Substitutions in a minibinder against an Oceanospirillaceae dehydrogenase

The target was a dehydrogenase from Oceanospirillaceae, or possibly one domain of it: MTDFYTYHLNLMKLAYNNLIKQPPFNDPAISADDAEFLEQFEALTKGFEKNETWAYEEGQLILSRLVRAYPHLVHLVARDLFWLFGGDCLHHMADEELERFAELDEARAEAERKGEPFDYLSERTRRFN

The starting binder was: MTIVKRLEEMVKEEPEFDRKPAQHIIDLIKERFGEGDSDPEKVEEFVKENQHLFGPRLFRVIKKAIFSN

Backbone model:
Amino acid sequence: MTDFYTYHLNLMKLAYNNLIKQPPFNDPAISADDAEFLEQFEALTKGFEKNETWAYEEGQLILSRLVRAYPHLVHLVARDLFWLFGGDCLHHMADEELERFAELDEARAEAERKGEPFDYLSERTRRFN
Amino acid sequence: MTIVKRLEEMVKEEPEFDRKPAQHIIDLIKERFGEGDSDPEKVEEFVKENQHLFGPRLFRVIKKAIFSN
């Protein structure tokens, strides 16, 4: 069973691990700007892990920068993270996609209000097929 | 019931993960508008200006609470 928090934290770690394998991040002569992006992504993961409210703004800024500066790498970052952070990130998502994420997120919240278990990974998989 | 009171009732029912950002925006609303009656459209505009502080599900829930009775 994978809860909401663990599911998204794992996606952030997976995204980071995939990004560092790609140009320009895999270059031994990585630029200061590119290195800063990776550092920000790593810091975001730590902020989310601690449930810091600043993580929402930082996540929005980092994903916006990913789309603008590294469009060839956007496919390596799960759409779930765009939903999670919201704000301007939602502009990159189709209406049907947004509705499915909204329904999944509401189902999670309802289950938690009732004290019922919610396997977020399983429900996400079922609802997106 | 005032908007602030409706929001404070809403946050009690929120999942634990969402309570911190929910309380944060409520505190900002109280700072900006006080705890008395407020124009729901102005409160909604303020919440939109602060969307960077919370996720989209919570935004939908807050908007619903602002305009409910």

All structures and binding outcomes described here were predicted computationally, and none was measured.

Candidate 1 made F17S and K20Q in the starting binder, the first template. F17 had packed against target F4, Y5, F48 and N51, while K20 bonded to the target's N51 backbone and E52 side chain. The pair ranked lower. No reliable pose emerged, and the two effects could not be separated.

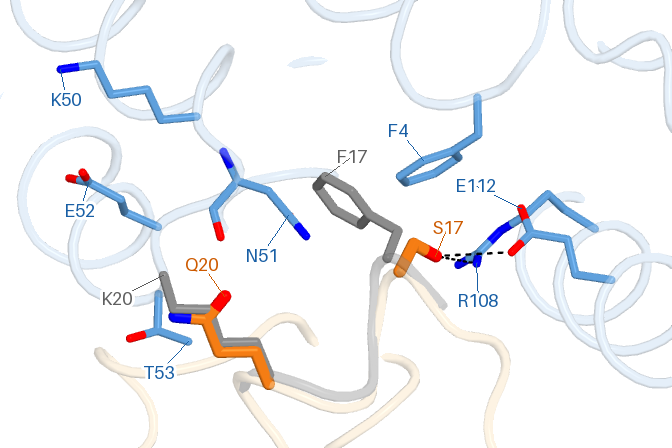
F17S and K20Q near target F4, N51 and E52, with old side chains gray, new ones orange and target residues blue. Throughout, dashed lines are the polar contacts of just the one model drawn; some don't hold up in repeat predictions, and the text doesn't count them.

Candidate 2 tested R57M in helix 4. The arginine had lain against target D105, E106 and A109, pairing with D105 but sitting near the like charges of R108 and R113. Predicted affinity fell. Methionine touched only target F4 and D105, so lost packing and pairing probably outweighed any relief from repulsion.

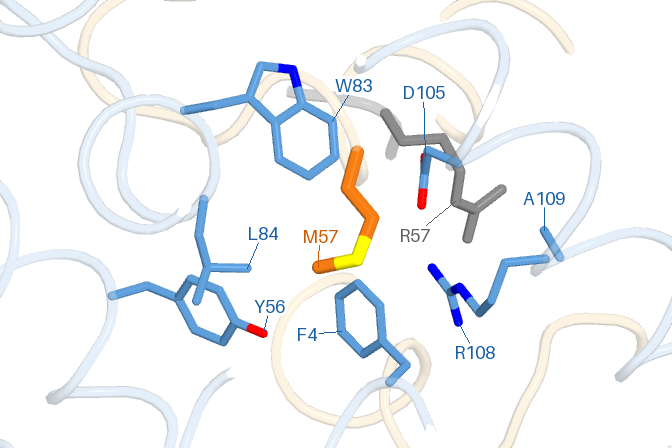
R57M with target F4, D105, R108 and A109.

Candidate 3 combined R57M with L53F and F54L. Binder L53 had only grazed target T53 and Y56, and F54 had grazed target Y56, Q60 and F85. The combination was far inferior by the score. With no dependable pose, the cause remained unclear.

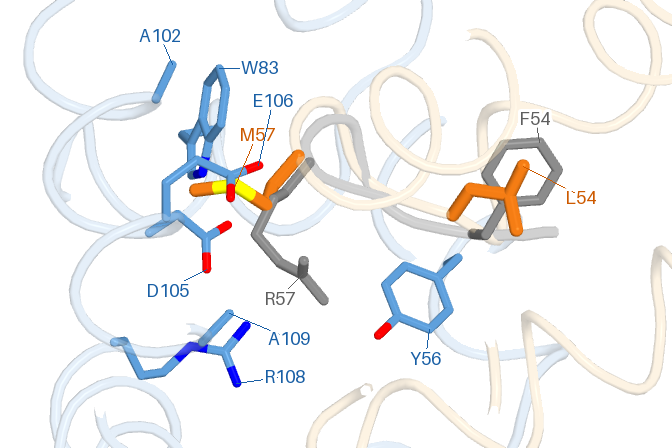
R57M and F54L laid onto the earlier pose, near target Y56, D105 and A109.

Candidate 4 changed the helix 2 lysine alone, K20I, at the contact with target N51 and E52. This was expected to reduce affinity sharply. The complex could not be placed with confidence, plausibly because isoleucine offers neither a charge nor a side-chain hydrogen bond.

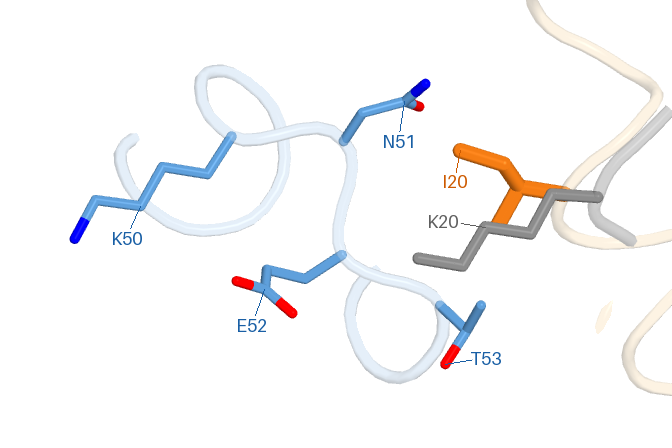
K20I beside target N51, E52 and T53.

Candidate 5 carried F54Y, adding a hydroxyl to the loop residue that skimmed target Y56, Q60 and F85. It ranked much lower. No convincing pose formed, which the light original contacts did not explain.

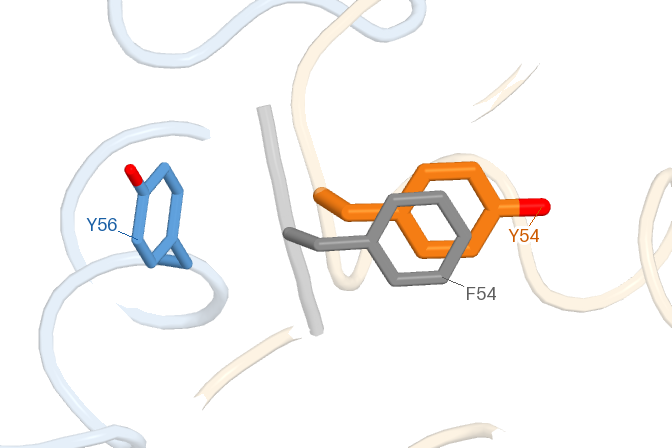
F54Y beside target Y56.

Candidate 6 introduced D18W where the aspartate had formed a salt bridge with target R108. The substitution was expected to hurt. The binder shifted, with tryptophan against target F4, F48, Y56 and L84, and binder P15 lost its hold on target A109 and E112. The new hydrophobic contacts apparently did not repay the disruption.

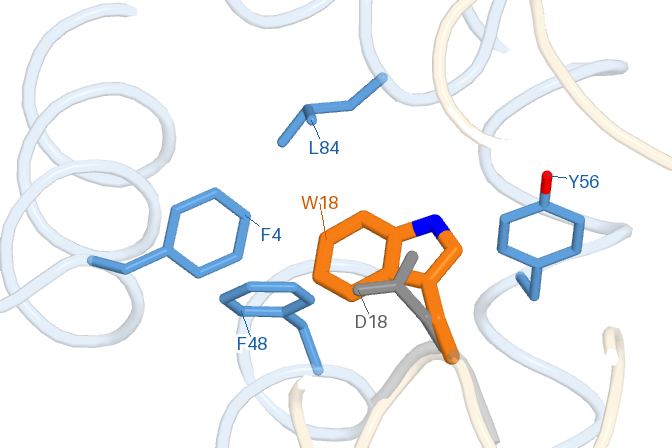
D18W with target F4, F48, Y56 and L84, the old binder laid onto the new pose.

Candidate 7 brought together F54G, P56T and R57Y. F54 had been marginal, P56 had rested on target W83, G86 and L90, and R57 had bridged to target D105. Predicted affinity rose, and this became the template. Threonine hydrogen-bonded to the target backbone at W83 and G86, and its own backbone bonded to target L84. Tyrosine kept the packing on target D105, E106 and A109 without putting a positive charge near the target's arginines. Both looked favorable, although no substitution was isolated.

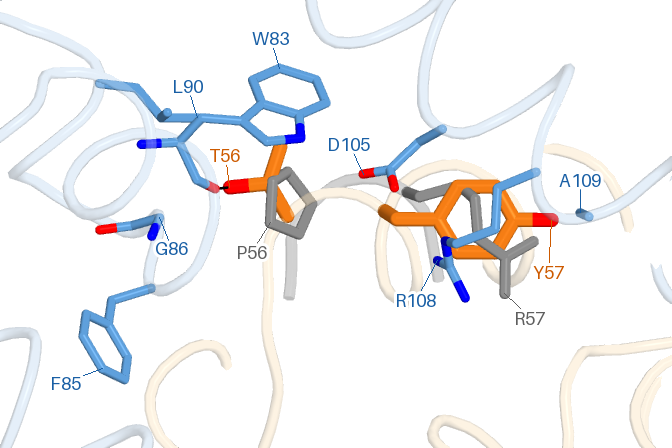
R57Y and P56T among target W83, G86, L90, D105 and A109.

Candidate 8 paired G55S with I62L. The loop glycine had brushed target Y56, L84 and F85, whereas I62 had no persistent target contact. The pair was superior by the score and was carried forward. Serine packed on target Y56, binder Y57 gained a hydrogen bond to target R113, and L62 stayed off the interface. Serine may have filled a small gap, but the leucine could also have contributed.

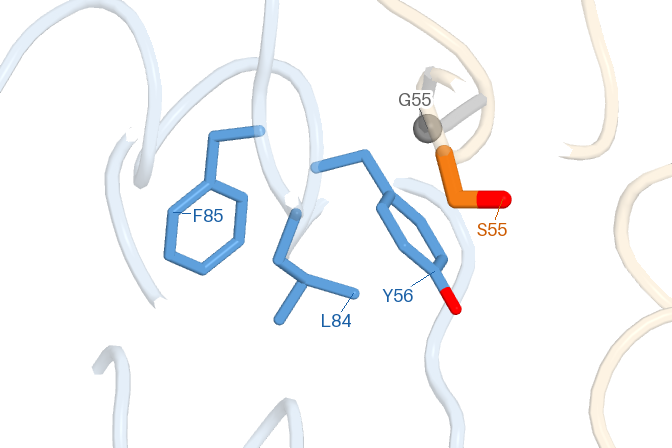
G55S near target Y56, L84 and F85.

Candidate 9 substituted D18G, at the salt bridge to target R108. Predicted affinity fell steeply. Glycine made no lasting contact, and binder E13, P15 and F17 each lost an interaction. As with tryptophan, the missing carboxylate was a likely cause, and glycine may also have loosened helix 2.

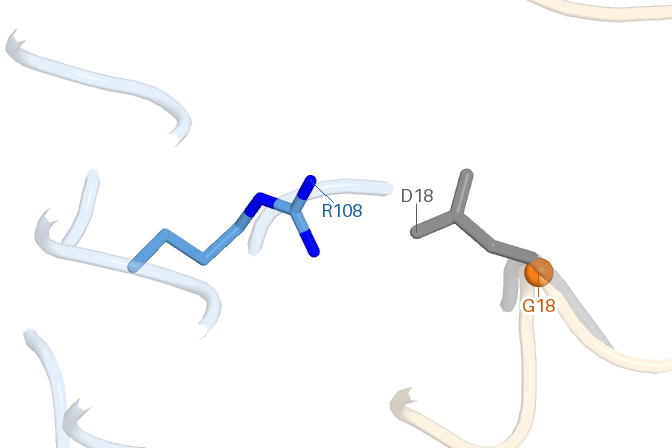
D18G opposite target R108.

Candidate 10 placed L53W in helix 3, where leucine had only skirted target T53 and Y56. It ranked lower. Tryptophan did pack on target T53, but binder Y57 lost its bond to target R113. Extra contact at this edge evidently brought no net benefit.

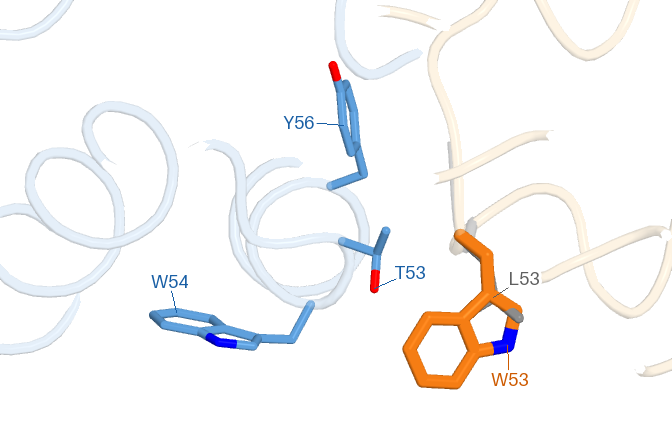
L53W near target T53, W54 and Y56.

Candidate 11 made E16P and P21I in helix 2. The E16 backbone had bonded to target E112, and P21 had packed on target Y56. Together they were expected to hurt badly. Isoleucine kept its contact, but P16 made none, and binder E13 and P15 each lost one. Proline lacks an amide hydrogen, which made E16P the likelier cause, though it was not tested alone.

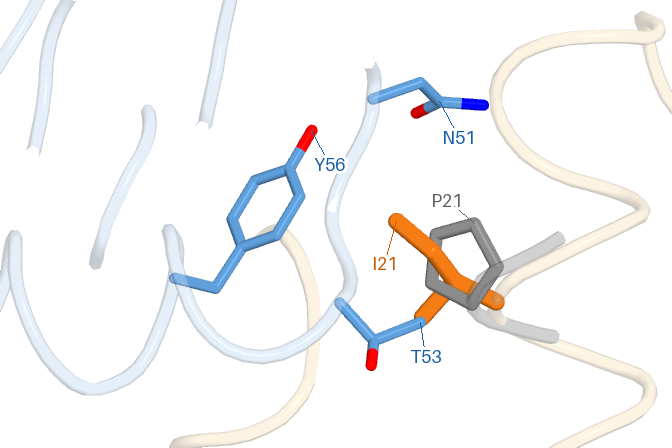
P21I near target N51, T53 and Y56.

Candidate 12 joined P15I to L53R. The loop proline had sat against target R108, A109 and E112, while L53 was peripheral. The result was much inferior by the score. I15 no longer reached target A109, R53 added little, and two hydrogen bonds to target R113 disappeared. Proline may have held the loop in shape, but either substitution could have been responsible.

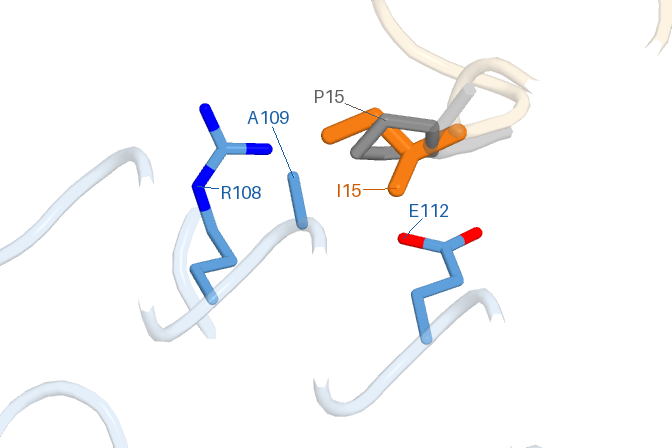
P15I against target R108, A109 and E112.

Candidate 13 carried K20A and Y57A. K20 had paired with target E52, and Y57 had packed on target D105 and A109 and bonded to R113. These were expected to reduce affinity greatly. A20 scarcely reached target T53, and A57 retained only target D105. New salt bridges from binder R19 and R60 apparently could not compensate for trimming both sites.

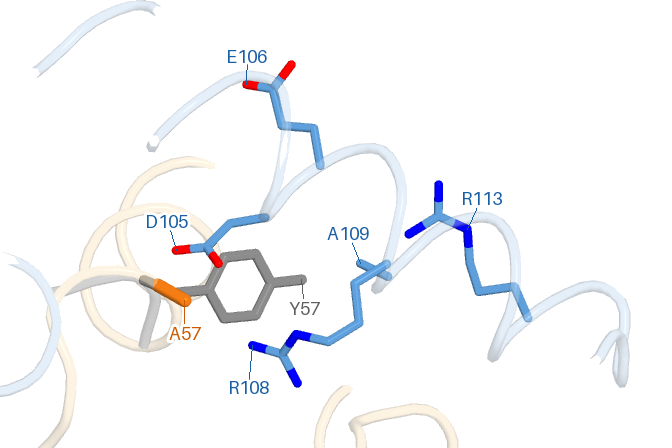
Y57A facing target D105, A109 and R113.

Candidate 14 restored the original proline with T56P, where threonine had bonded to the target backbone at W83, L84 and G86. It ranked far lower. No trustworthy pose was found. Proline has neither the hydroxyl nor the amide hydrogen, suggesting that this template depended on those bonds, even though the starting binder had docked with proline.

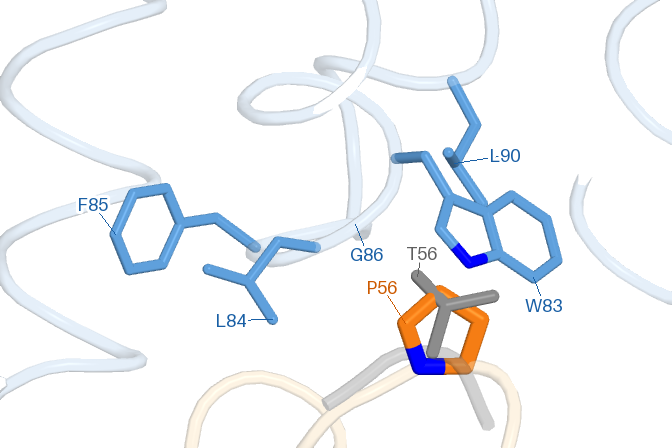
T56P near target W83, L84 and G86.

Candidate 15 altered helix 4 with T56Q, Y57Q and R60K. Besides the contacts of T56 and Y57, this involved the packing of R60 on target W83. Predicted affinity fell heavily. The pose was uncertain. Glutamine may have been too long to reproduce the threonine's bonds, but the three effects were confounded.

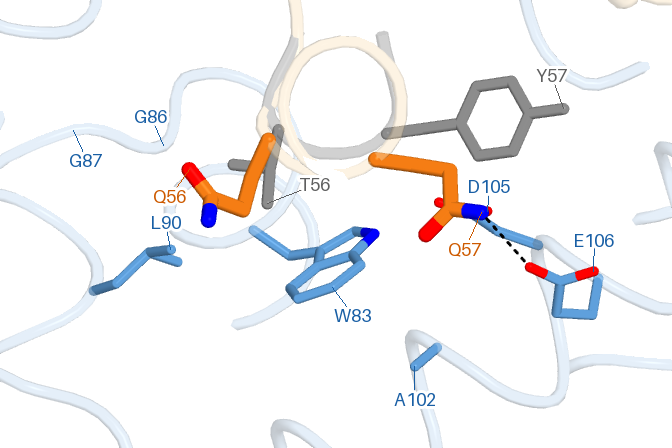
T56Q and Y57Q near target W83, G86, D105 and E106.

Candidate 16 revisited F17S, now alone. The phenylalanine had been packing on target F4, Y5, F48 and Y56. This was expected to enhance affinity, and it became the template. Serine still touched target F4 and Y5 and added a hydrogen bond to R108, while binder E16 gained one to target Y5. A small polar residue seemed to seat helix 2 better, despite the loss of binder Y57's bond to target R113. This cast suspicion on K20Q in candidate 1, although the template had since changed.

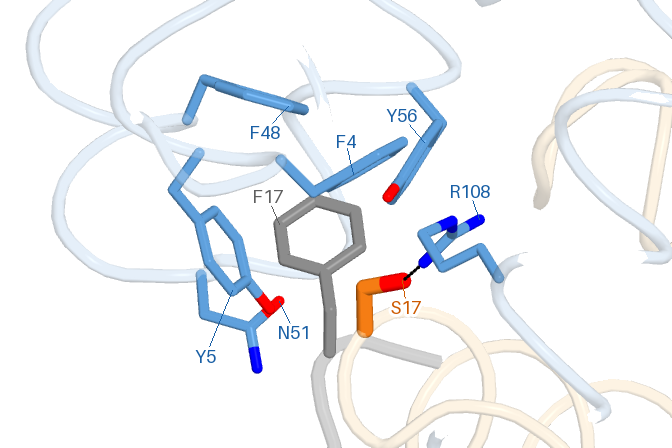
F17S among target F4, Y5, F48 and R108.

Candidate 17 added Q51R and N69R. Binder Q51 had lightly touched target Q60 and G87, and the terminal N69 had no regular contact. It ranked about level, so the template stayed. Neither arginine engaged the target firmly. Salt bridges from binder E14 and D18 dropped out without evident cost, so the value of D18 may not lie in its bridge alone.

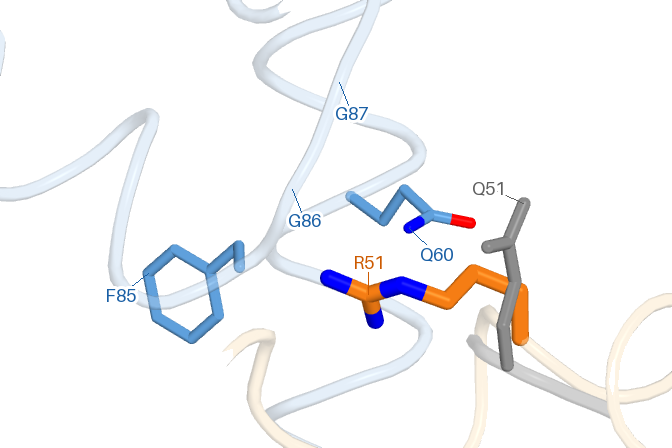
Q51R near target Q60, F85 and G86.

Candidate 18 combined V4I, E13N and N69R. Of these binder residues only E13 had engaged the target, packing on R113 and bonding to it through the backbone. Predicted affinity was essentially unchanged, and the template was kept. Asparagine preserved both contacts, suggesting that they needed no charge, and the other two positions stayed clear of the target.

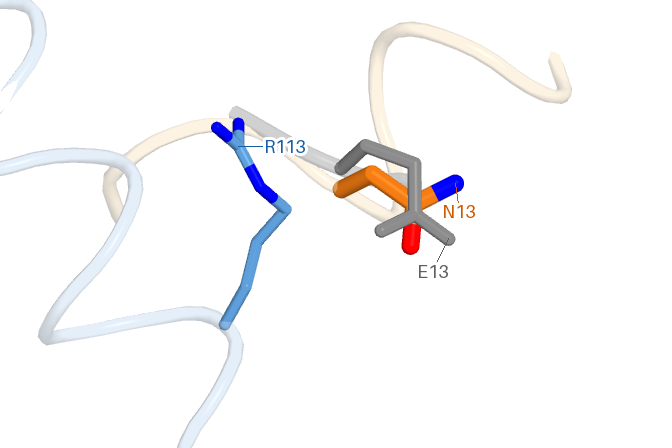
E13N beside target R113.

Candidate 19 tested L53I, where leucine had lain at the fringe of target T53, Y56 and E57. It was inferior by the score. Isoleucine still grazed target T53 and Y56, so the contacts explained little. Its branching near the backbone may have suited helix 3 less well.

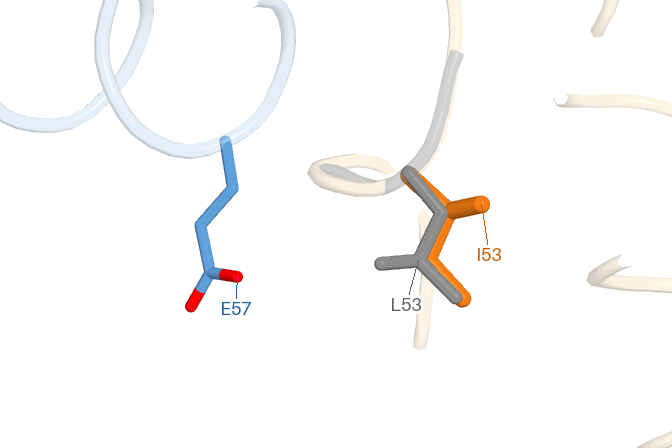
L53I near target E57.

The best design was candidate 16, carrying F17S, F54G, G55S, P56T, R57Y and I62L. It ranked far higher than the start, with a confidently predicted interface: MTIVKRLEEMVKEEPESDRKPAQHIIDLIKERFGEGDSDPEKVEEFVKENQHLGSTYLFRVLKKAIFSN

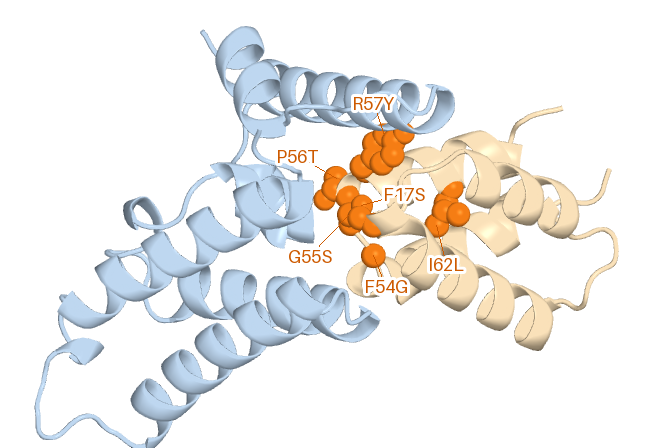
The final complex, with the target pale blue, the binder pale orange and side chains that differ from the start as orange spheres.

The predictions favored two main contact regions. In the first, around the start of binder helix 4, they favored threonine at 56 to bond to the target backbone near W83 and G86, and tyrosine at 57 to cover target D105, E106 and A109. Small residues at binder 54 and 55 accompanied the gains, though neither was isolated. Binder H52 held target E57, and binder R60 packed on target W83 and paired with E99.

In the second, binder 13 to 21, they favored serine at 17 and aspartate at 18 facing target R108, with P15 on target R108 and A109, E16 bonded to target Y5 and E112, and P21 on target T53 and Y56. Binder E13 and E14 met target R113, and asparagine appeared acceptable at 13.

The predictions argued against proline at binder 56 in the later template, tryptophan or glycine at 18, tyrosine at 54 and methionine at 57. They also favored keeping K20 and L53: although neither was a firm contact in the final model, every candidate that replaced either ranked lower.